User: Which surface of the Bacillus group-specific protein does this antibody Fv cover?

Target: MNKWAILSLICVPYALLTIVNEHTLEIGGSANIFWKIGLFAPLIGVLFSAGASKTYQRVMLAVFNLSYYFALYIYMIYTF

Starting antibody: VH: EVKLLESGPGLVAPSESLSITCTISGFSHSIGYVSWIRQPPGKGLEWLGVIGLYGNTSFNSLFKSRLSITRDNSKSQVFLEMDSLQTDDTAMYYCAKYNPLYGFEYWGQGTSVTVSS VL: EIVMTQSPKFMSTSIGDRVNITCKATQNIFFFLTWYQQKPGQSPQALIFLAAGRHTGVPARFTGSGSGTDFTLTINNVKSEDLADYFCLQDFSYPLTFGSGTKLEIK

Computed backbone of the complex, before any changes:
């Protein structure tokens, strides 16, 4: 995989870490900001997916990043 | 349908402590994140603090030294404790269910607390 | 802490008029702003989420707009039941902070 495919792949784990950080650390301050900013990371991941060298990589990485928001929706229903 | 109900003492003497219970019903999965918000007579809303799923809390810095928020998930209850009350702590006290997308969708009716000798 | 500056503090209007209530944040809160209505003697009720989304049951005459630091609640065709206090809330960062409020009177 080229650098753009790798950058696209890591955007979802990054966003997940911001959610874990919100739940495991004291609520408030910069930790809360990271969670909200983390909502943008998979969108950036979709942009990076366009730089992948193979067509199947571009499609799969875009779907992978967008699937984060479906999982987030389910998480929101069960958590809040 | 989600419902919240505050239960508090009504009248508190100066320098005493306040204890309010929020009872939550009608939720489908969990009571989630709950905040305490107060409104002094004729004034705006003041956010006091929040308790999350695992008992993690955050407080308004103006009140942090004298606030405690706890939860009992088995009873679907959240508790507000406030120490060293003064007359300017007189307000309507609300619990509200927090959602990071929709804000405070569900509010209790409020409980009036008067601090007077 | 993010300070929400709300204006006007008081508004007197006539039925059928258009009203604009503004909130300004001291820093970028993107679209993490909610609007609330509090009728006399009642708890606050949510009107608008994520700056522009209408909550279920909120009339279409209520619209939210803005992003970043400047936000507006617009009430088109004001009705007598709109007599209330209106508040914004930022929930981008803890502590959560409310605007100071706008009292809407109907002439």
């Amino acid at each position: 995989m080229n650098k753009w495919a790798i950058l696209s792949l890591i955007c979802v784990p990054y966003a997940l870490l911001t959610i874990v950080n919100e739940h495991t650390l004291e609520i408030g301050g910069s930790a809360n900001i990271f969670w909200k900013i983390g909502l943008f990371a998979p969108l950036i991941g979709v942009l990076f997916s366009a730089g992948a060298s193979k067509t199947y990589q571009r499609v799969m990485l875009a779907v992978f990043n967008l699937s984060y928001y479906f999982a987030l929706y389910i998480y929101m229903i069960y958590t809040f | 349908e989600v419902k919240l109900l505050e239960s508090g003492p009504g009248l508190v003497a100066p320098s005493e402590s306040l204890s309010i219970t929020c009872t939550i019903s009608g939720f489908s999965h969990s009571i989630g994140y709950v905040s305490w918000i107060r409104q002094p007579p004729g004034k705006g809303l003041e956010w006091l603090g929040v308790i999350g799923l695992y008992g993690n809390t955050s407080f308004n810095s103006l009140f942090k030294s004298r606030l405690s928020i706890t939860r009992d998930n088995s009873k679907s209850q959240v508790f507000l404790e406030m120490d060293s009350l003064q007359t300017d702590d007189t307000a309507m006290y609300y619990c509200a269910k927090y959602n990071p997308l929709y804000g405070f969708e569900y509010w209790g009716q409020g409980t009036s607390v008067t601090v007077s000798s | 802490e993010i300070v929400m500056t709300q204006s006007p503090k008081f508004m007197s209007t006539s039925i059928g008029d258009r009203v604009n209530i503004t909130c300004k944040a001291t820093q970028n809160i993107f679209f993490f702003l909610t609007w609330y209505q509090q009728k006399p003697g009642q708890s606050p009720q949510a009107l608008i989420f994520l700056a522009a989304g209408r909550h279920t049951g909120v009339p279409a005459r209520f619209t939210g707009s803005g992003s970043g630091t400047d936000f507006t609640l617009t009430i088109n065709n004001v009705k007598s039941e709109d007599l209330a206090d209106y508040f914004c809330l930022q929930d981008f960062s803890y502590p959560l902070t409310f605007g100071s409020g706008t009292k809407l009177e109907i002439k």

Reply: It covers a largely hydrophobic patch comprising H23, the loop around I27, the helical stretch from N32 to F40, and the tail from M76 to F80. All structures and outcomes here are computed, not measured. H: and L: mark the antibody's heavy and light chains, each numbered sequentially; target residues have no prefix.

User: H:G32 in CDR-H1 grazes T79. Is H:G32Q a gain, a loss or a wash?

Reply: A predicted loss. The mutant has no reliable pose, so contacts cannot explain it, though glutamine may not fit where glycine does.

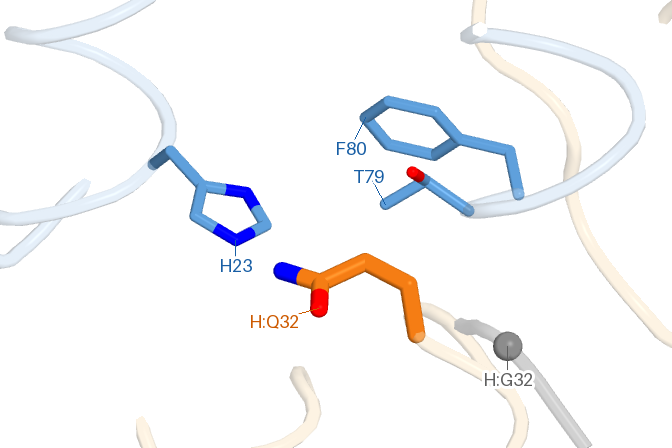
H:G32Q near H23, T79 and F80, with the old side chain gray, the new one orange and target residues blue. Throughout, dashed lines are the polar contacts of just the one model drawn; some don't hold up in repeat predictions, and the text doesn't count them.

User: H:K97 hydrogen-bonds to the F80 backbone, and L:Y94 rests on I27, G28 and N32. Imagine H:K97F+L:Y94K. How does it compare with the starting design?

Reply: Predicted affinity is lower, and the pose is uncertain. Phenylalanine cannot donate lysine's hydrogen bond, but neither replacement can be blamed alone.

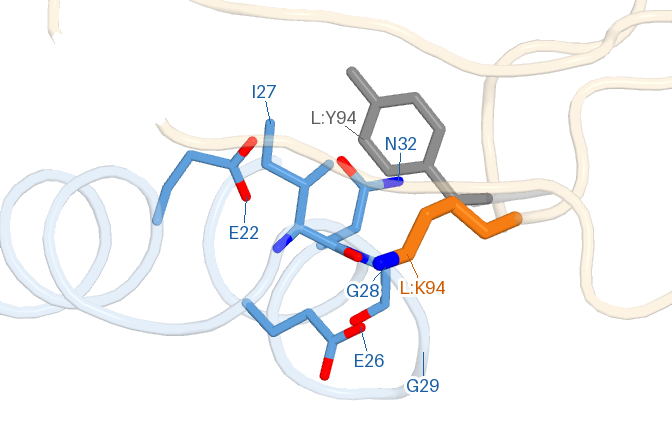
L:Y94K laid onto the earlier design's pose, near E22, I27, G28 and N32.

User: L:S93 in CDR-L3 lies against I33. In your view, is L:S93R a gain or a loss?

Reply: Seemingly neither; a predicted wash. Arginine keeps the I33 contact. A new backbone bond from H:P100 to K36 may offset several lost heavy-chain contacts with I27.

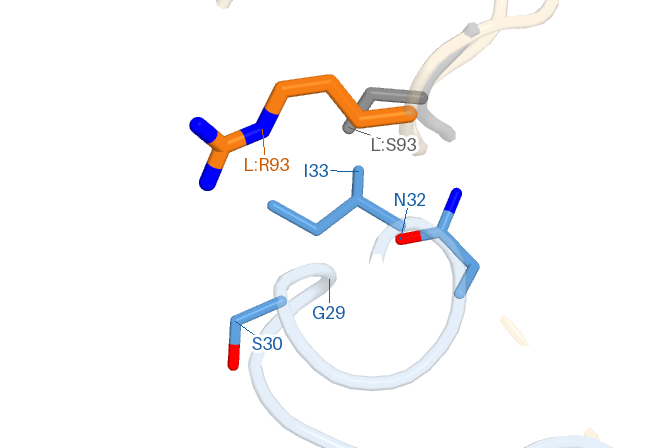
L:S93R beside S30, N32 and I33.

User: H:G52 in CDR-H2 just brushes I27. Can I order H:G52R without losing binding?

Reply: Yes, predicted binding improves. Arginine forms salt bridges with E22 and E26 and hydrogen-bonds to the E22 backbone, while the pose shifts and I27 packing is lost. Its long, positive side chain probably suits this acidic spot. This becomes the best design so far.

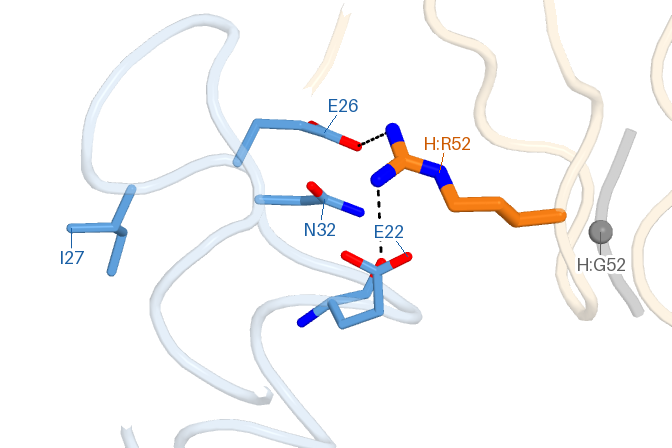
H:G52R with E22, E26, I27 and N32.

User: L:F31 in CDR-L1 sits against F40. Can L:F31L out-bind the best design so far?

Reply: No, it ties in the prediction. Leucine makes no lasting contact, suggesting that this aromatic pairing contributes little.

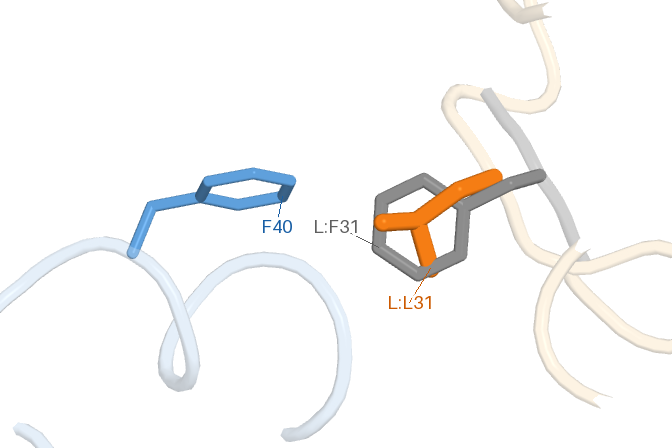
L:F31L near F40.

User: H:Y102 in CDR-H3 has no steady target contact. Quick check on H:Y102F: gain, loss or wash?

Reply: A predicted gain, and it is carried forward. Phenylalanine packs against Y73, and neighboring H:L101 reaches W35. Dropping the hydroxyl probably lets the ring settle on this hydrophobic surface without burying a polar group.

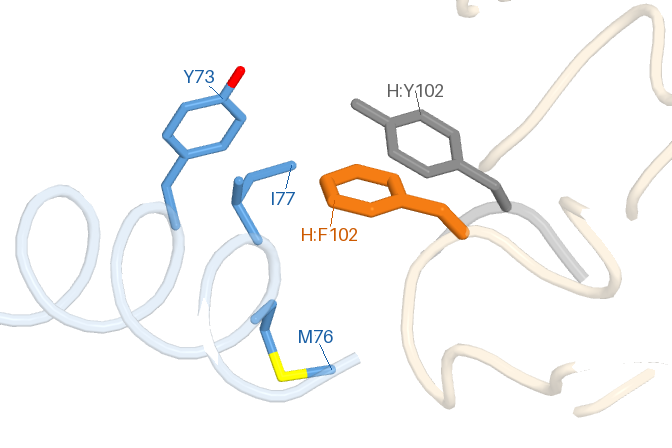
H:Y102F beside Y73, M76 and I77.

User: H:S28 in CDR-H1 skims Y78. Suppose only H:S28R differs from the best design so far. How does affinity compare?

Reply: It is predicted to be roughly unchanged. Arginine hydrogen-bonds to the I77 backbone, but such a bond may merely replace one to water.

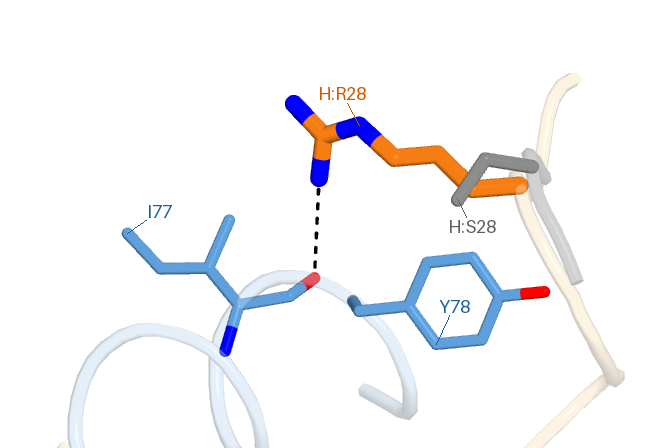
H:S28R near I77 and Y78.

User: H:L101 nestles against W35 and M76. Do you see H:L101I as a gain or a loss?

Reply: A loss, going by the prediction. Isoleucine keeps both partners and adds L39, while H:P100 loses M76. Branching closer to the backbone may fit this site less well, despite the extra contact.

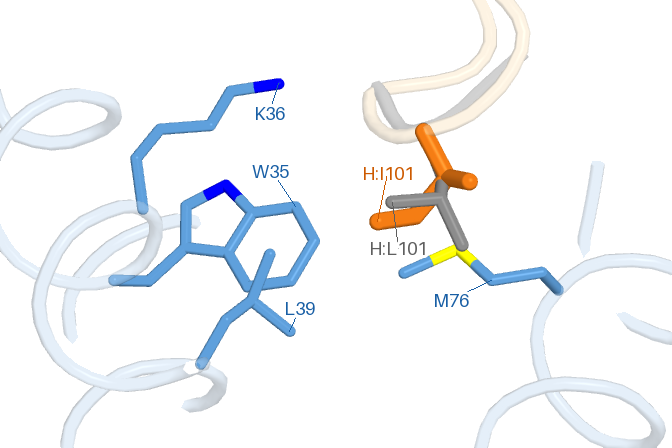
H:L101I among W35, K36, L39 and M76.

User: L:F32 lies across K36 and L39. Is L:F32L safe to order?

Reply: No, predicted binding drops. Leucine touches K36 but misses L39, and L:F92 also loses K36. The broad ring seems needed to span this part of the helix.

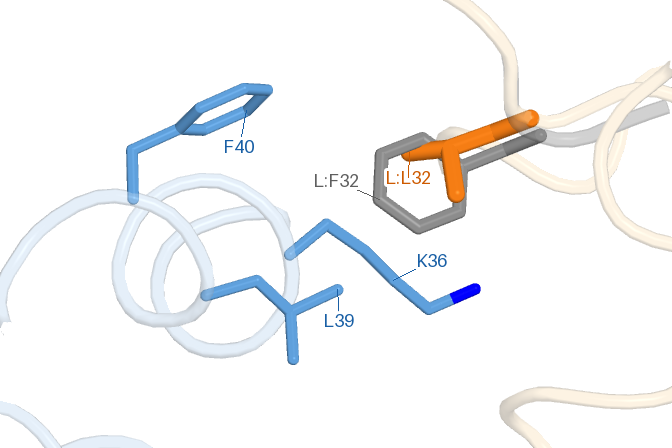
L:F32L with K36, L39 and F40.

User: H:L53 touches H23 and T79. Can H:L53S beat the best design so far?

Reply: No, the predictions are about level. Serine holds no steady contact, and H:Y54 lets go of H23, so this packing appears dispensable.

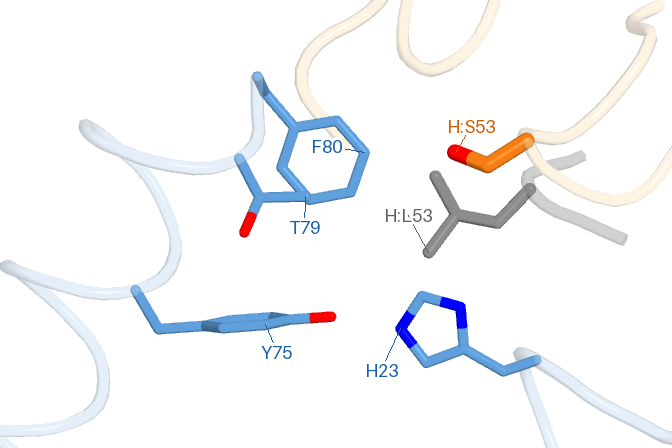
H:L53S near H23, T79 and F80.

User: H:N56 hydrogen-bonds to the T24 backbone and packs against T24 and L25, while L:S93 now only grazes N32. H:N56P+L:S93D: gain, loss or wash?

Reply: A predicted gain, and both replacements stay. Proline gives up the hydrogen bond but rests on T24, aspartate meets I33, and L:F30 reaches I37. Proline may stiffen CDR-H2, but the credit cannot be divided between the two.

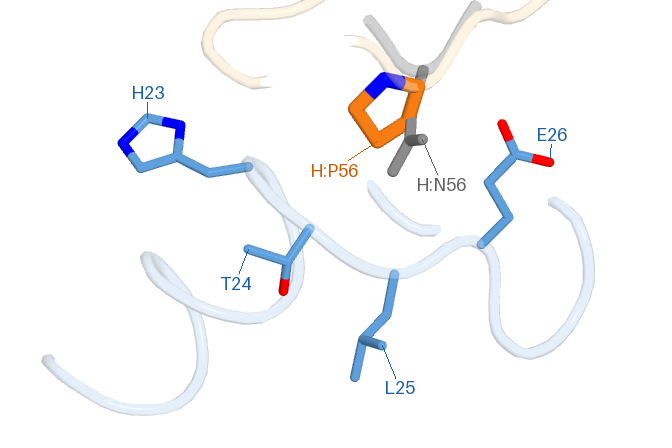
H:N56P beside H23, T24, L25 and E26.

User: H:R52 now hydrogen-bonds to the E22 and L25 backbones, and H:L53 still touches H23 and T79. Picture H:R52K+H:L53A. How does it compare?

Reply: Its predicted affinity is lower. Lysine keeps the E22 backbone bond and pairs with E22 and E26, but loses L25; alanine makes no stable contact. Since serine is tolerated at H:53, losing arginine's branched hydrogen-bonding head is the likelier cause, though the lysine is not tested alone.

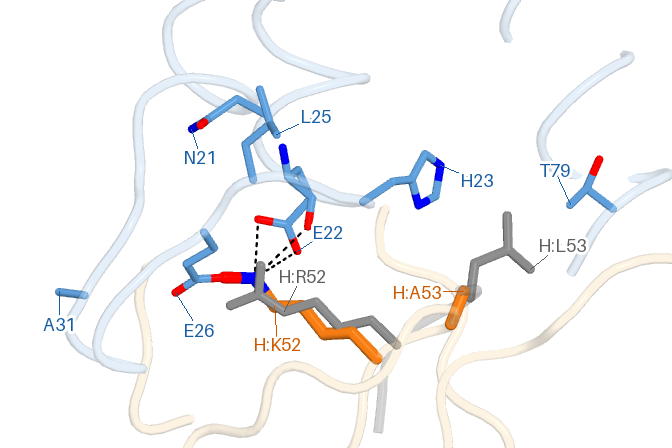
H:R52K+H:L53A near E22, H23, L25, E26 and T79.

User: H:E105 in CDR-H3 makes no regular contact with the target. Would you call H:E105Q a gain or a loss?

Reply: A gain, by the prediction, and it joins the best design so far. Glutamine makes no regular contact either, although H:R52 now packs against H23 and L25. The contacts offer no direct explanation; removing a negative charge may act indirectly.

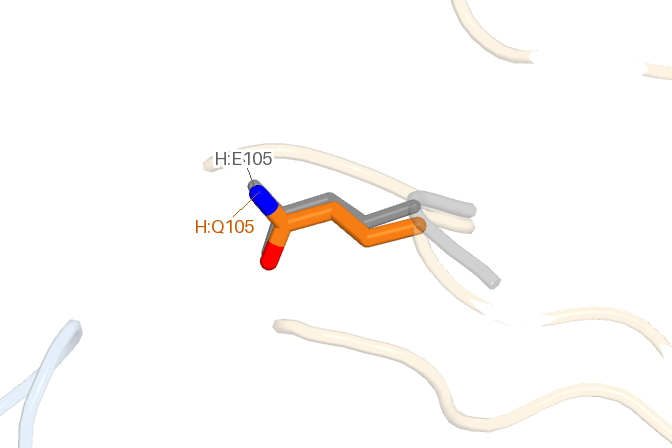
H:E105Q, with no target residue close enough to be drawn.

User: H:S58 no longer contacts the target consistently. Can I order H:S58T without giving up binding?

Reply: Yes, predicted binding holds steady. Threonine only brushes L25 and S30, probably too lightly to matter, so serine stays.

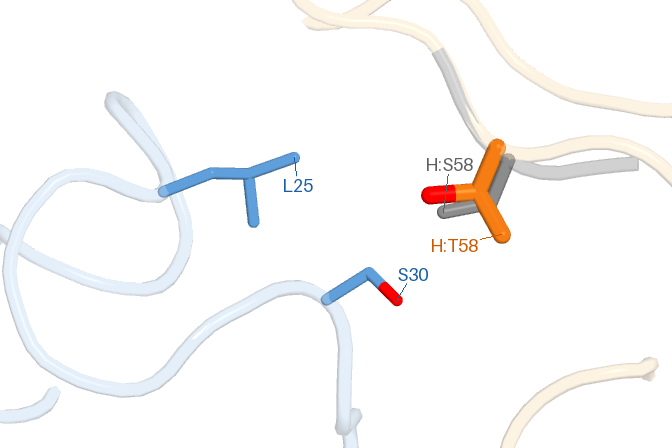
H:S58T near L25 and S30.

User: L:D93 now lightly touches S30, N32 and I33. Can L:D93Y outdo the best design so far?

Reply: No, it falls short in the prediction. Tyrosine packs against I33, but H:R52 and H:P56 lose packing around L25. Size alone is a poor explanation, since arginine is tolerated here in the starting design; losing the negative charge may matter.

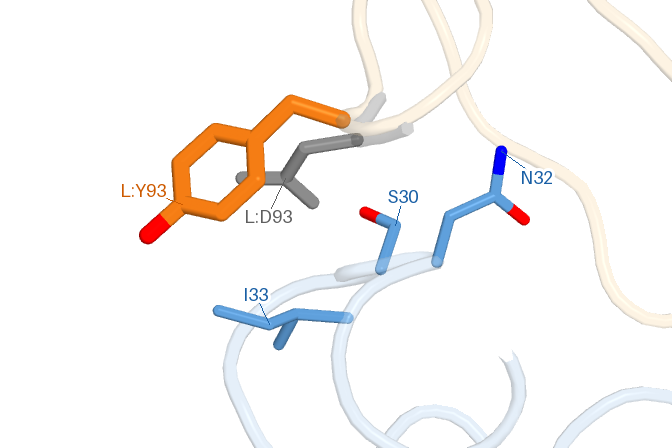
L:D93Y beside S30, N32 and I33.

User: L:F30 leans on I37 and F40. Is L:F30W a gain, a loss or a wash?

Reply: A predicted loss. Tryptophan adds I33 and K36 to those contacts, but K36 loses its salt bridge with L:D91 and its hydrogen bond to the H:P100 backbone. The larger ring probably crowds the lysine away from its polar partners.

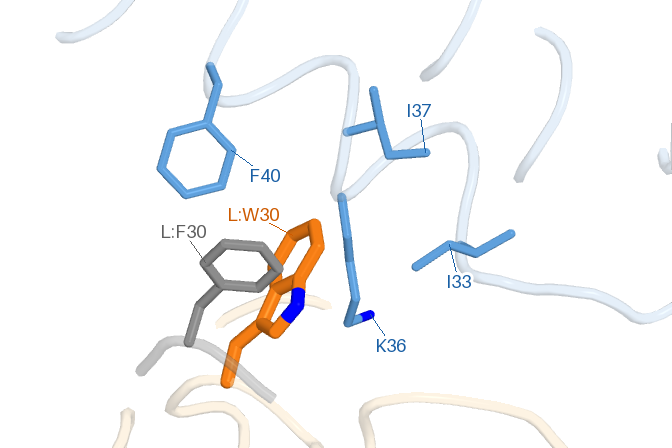
L:F30W against I33, K36, I37 and F40.

User: L:Y94 now hydrogen-bonds to E22 and rests on N32, near the lightly engaged L:D93. Imagine L:D93S+L:Y94K. How does affinity compare?

Reply: It is predicted to be far lower. Serine grazes A31 and I33, and lysine keeps N32 and forms a salt bridge with E22. However, H:Y33 loses its E22 hydrogen bond, and H:R52 stops packing against H23 and L25. Lysine may disrupt the network around E22. Both mutants containing it lose, but each has a second replacement.

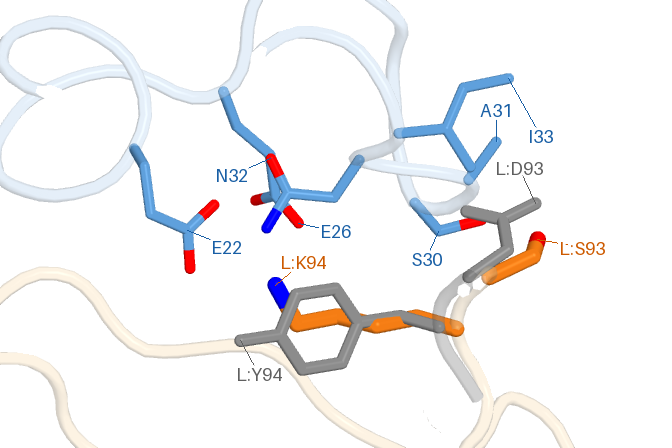
L:D93S+L:Y94K near E22, E26, A31, N32 and I33.

User: Which design is best overall?

Reply: The one carrying H:G52R+H:N56P+H:Y102F+H:E105Q+L:S93D. Its predicted binding is far better than the starting design's, with moderate confidence in the interface.

Final antibody: VH: EVKLLESGPGLVAPSESLSITCTISGFSHSIGYVSWIRQPPGKGLEWLGVIRLYGPTSFNSLFKSRLSITRDNSKSQVFLEMDSLQTDDTAMYYCAKYNPLFGFQYWGQGTSVTVSS VL: EIVMTQSPKFMSTSIGDRVNITCKATQNIFFFLTWYQQKPGQSPQALIFLAAGRHTGVPARFTGSGSGTDFTLTINNVKSEDLADYFCLQDFDYPLTFGSGTKLEIK

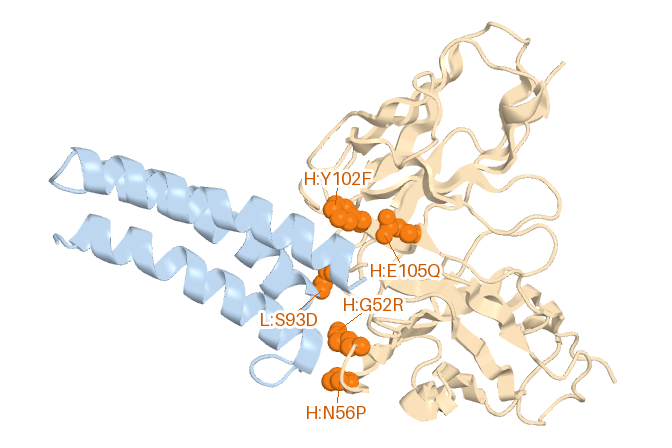
The final complex, with the target pale blue, the binder pale orange and side chains that differ from the start as orange spheres.

User: What does this target want from a binder?

Reply: The predictions favor polar partners around two charged residues, flanked by well-fitted hydrophobic groups. E22 takes arginine at H:52, supported by hydrogen bonds from H:Y33 and L:Y94. K36 pairs with L:D91 and lies against the rings of L:F32 and L:F92. The surface formed by W35, Y73, M76 and I77 suits leucine at H:101 and phenylalanine at H:102, while I37 and F40 suit phenylalanine at L:30.

They also favor neutral glutamine at H:105 and, as a pair, proline at H:56 with aspartate at L:93. H:28, H:53, H:58 and L:31 tolerate the replacements tried.

They disfavor glutamine at H:32, isoleucine at H:101, tryptophan at L:30, leucine at L:32 and tyrosine at L:93, and cast doubt on lysine at H:52 or L:94 and phenylalanine at H:97. Above all, avoid adding a contact at the expense of the networks around E22 and K36.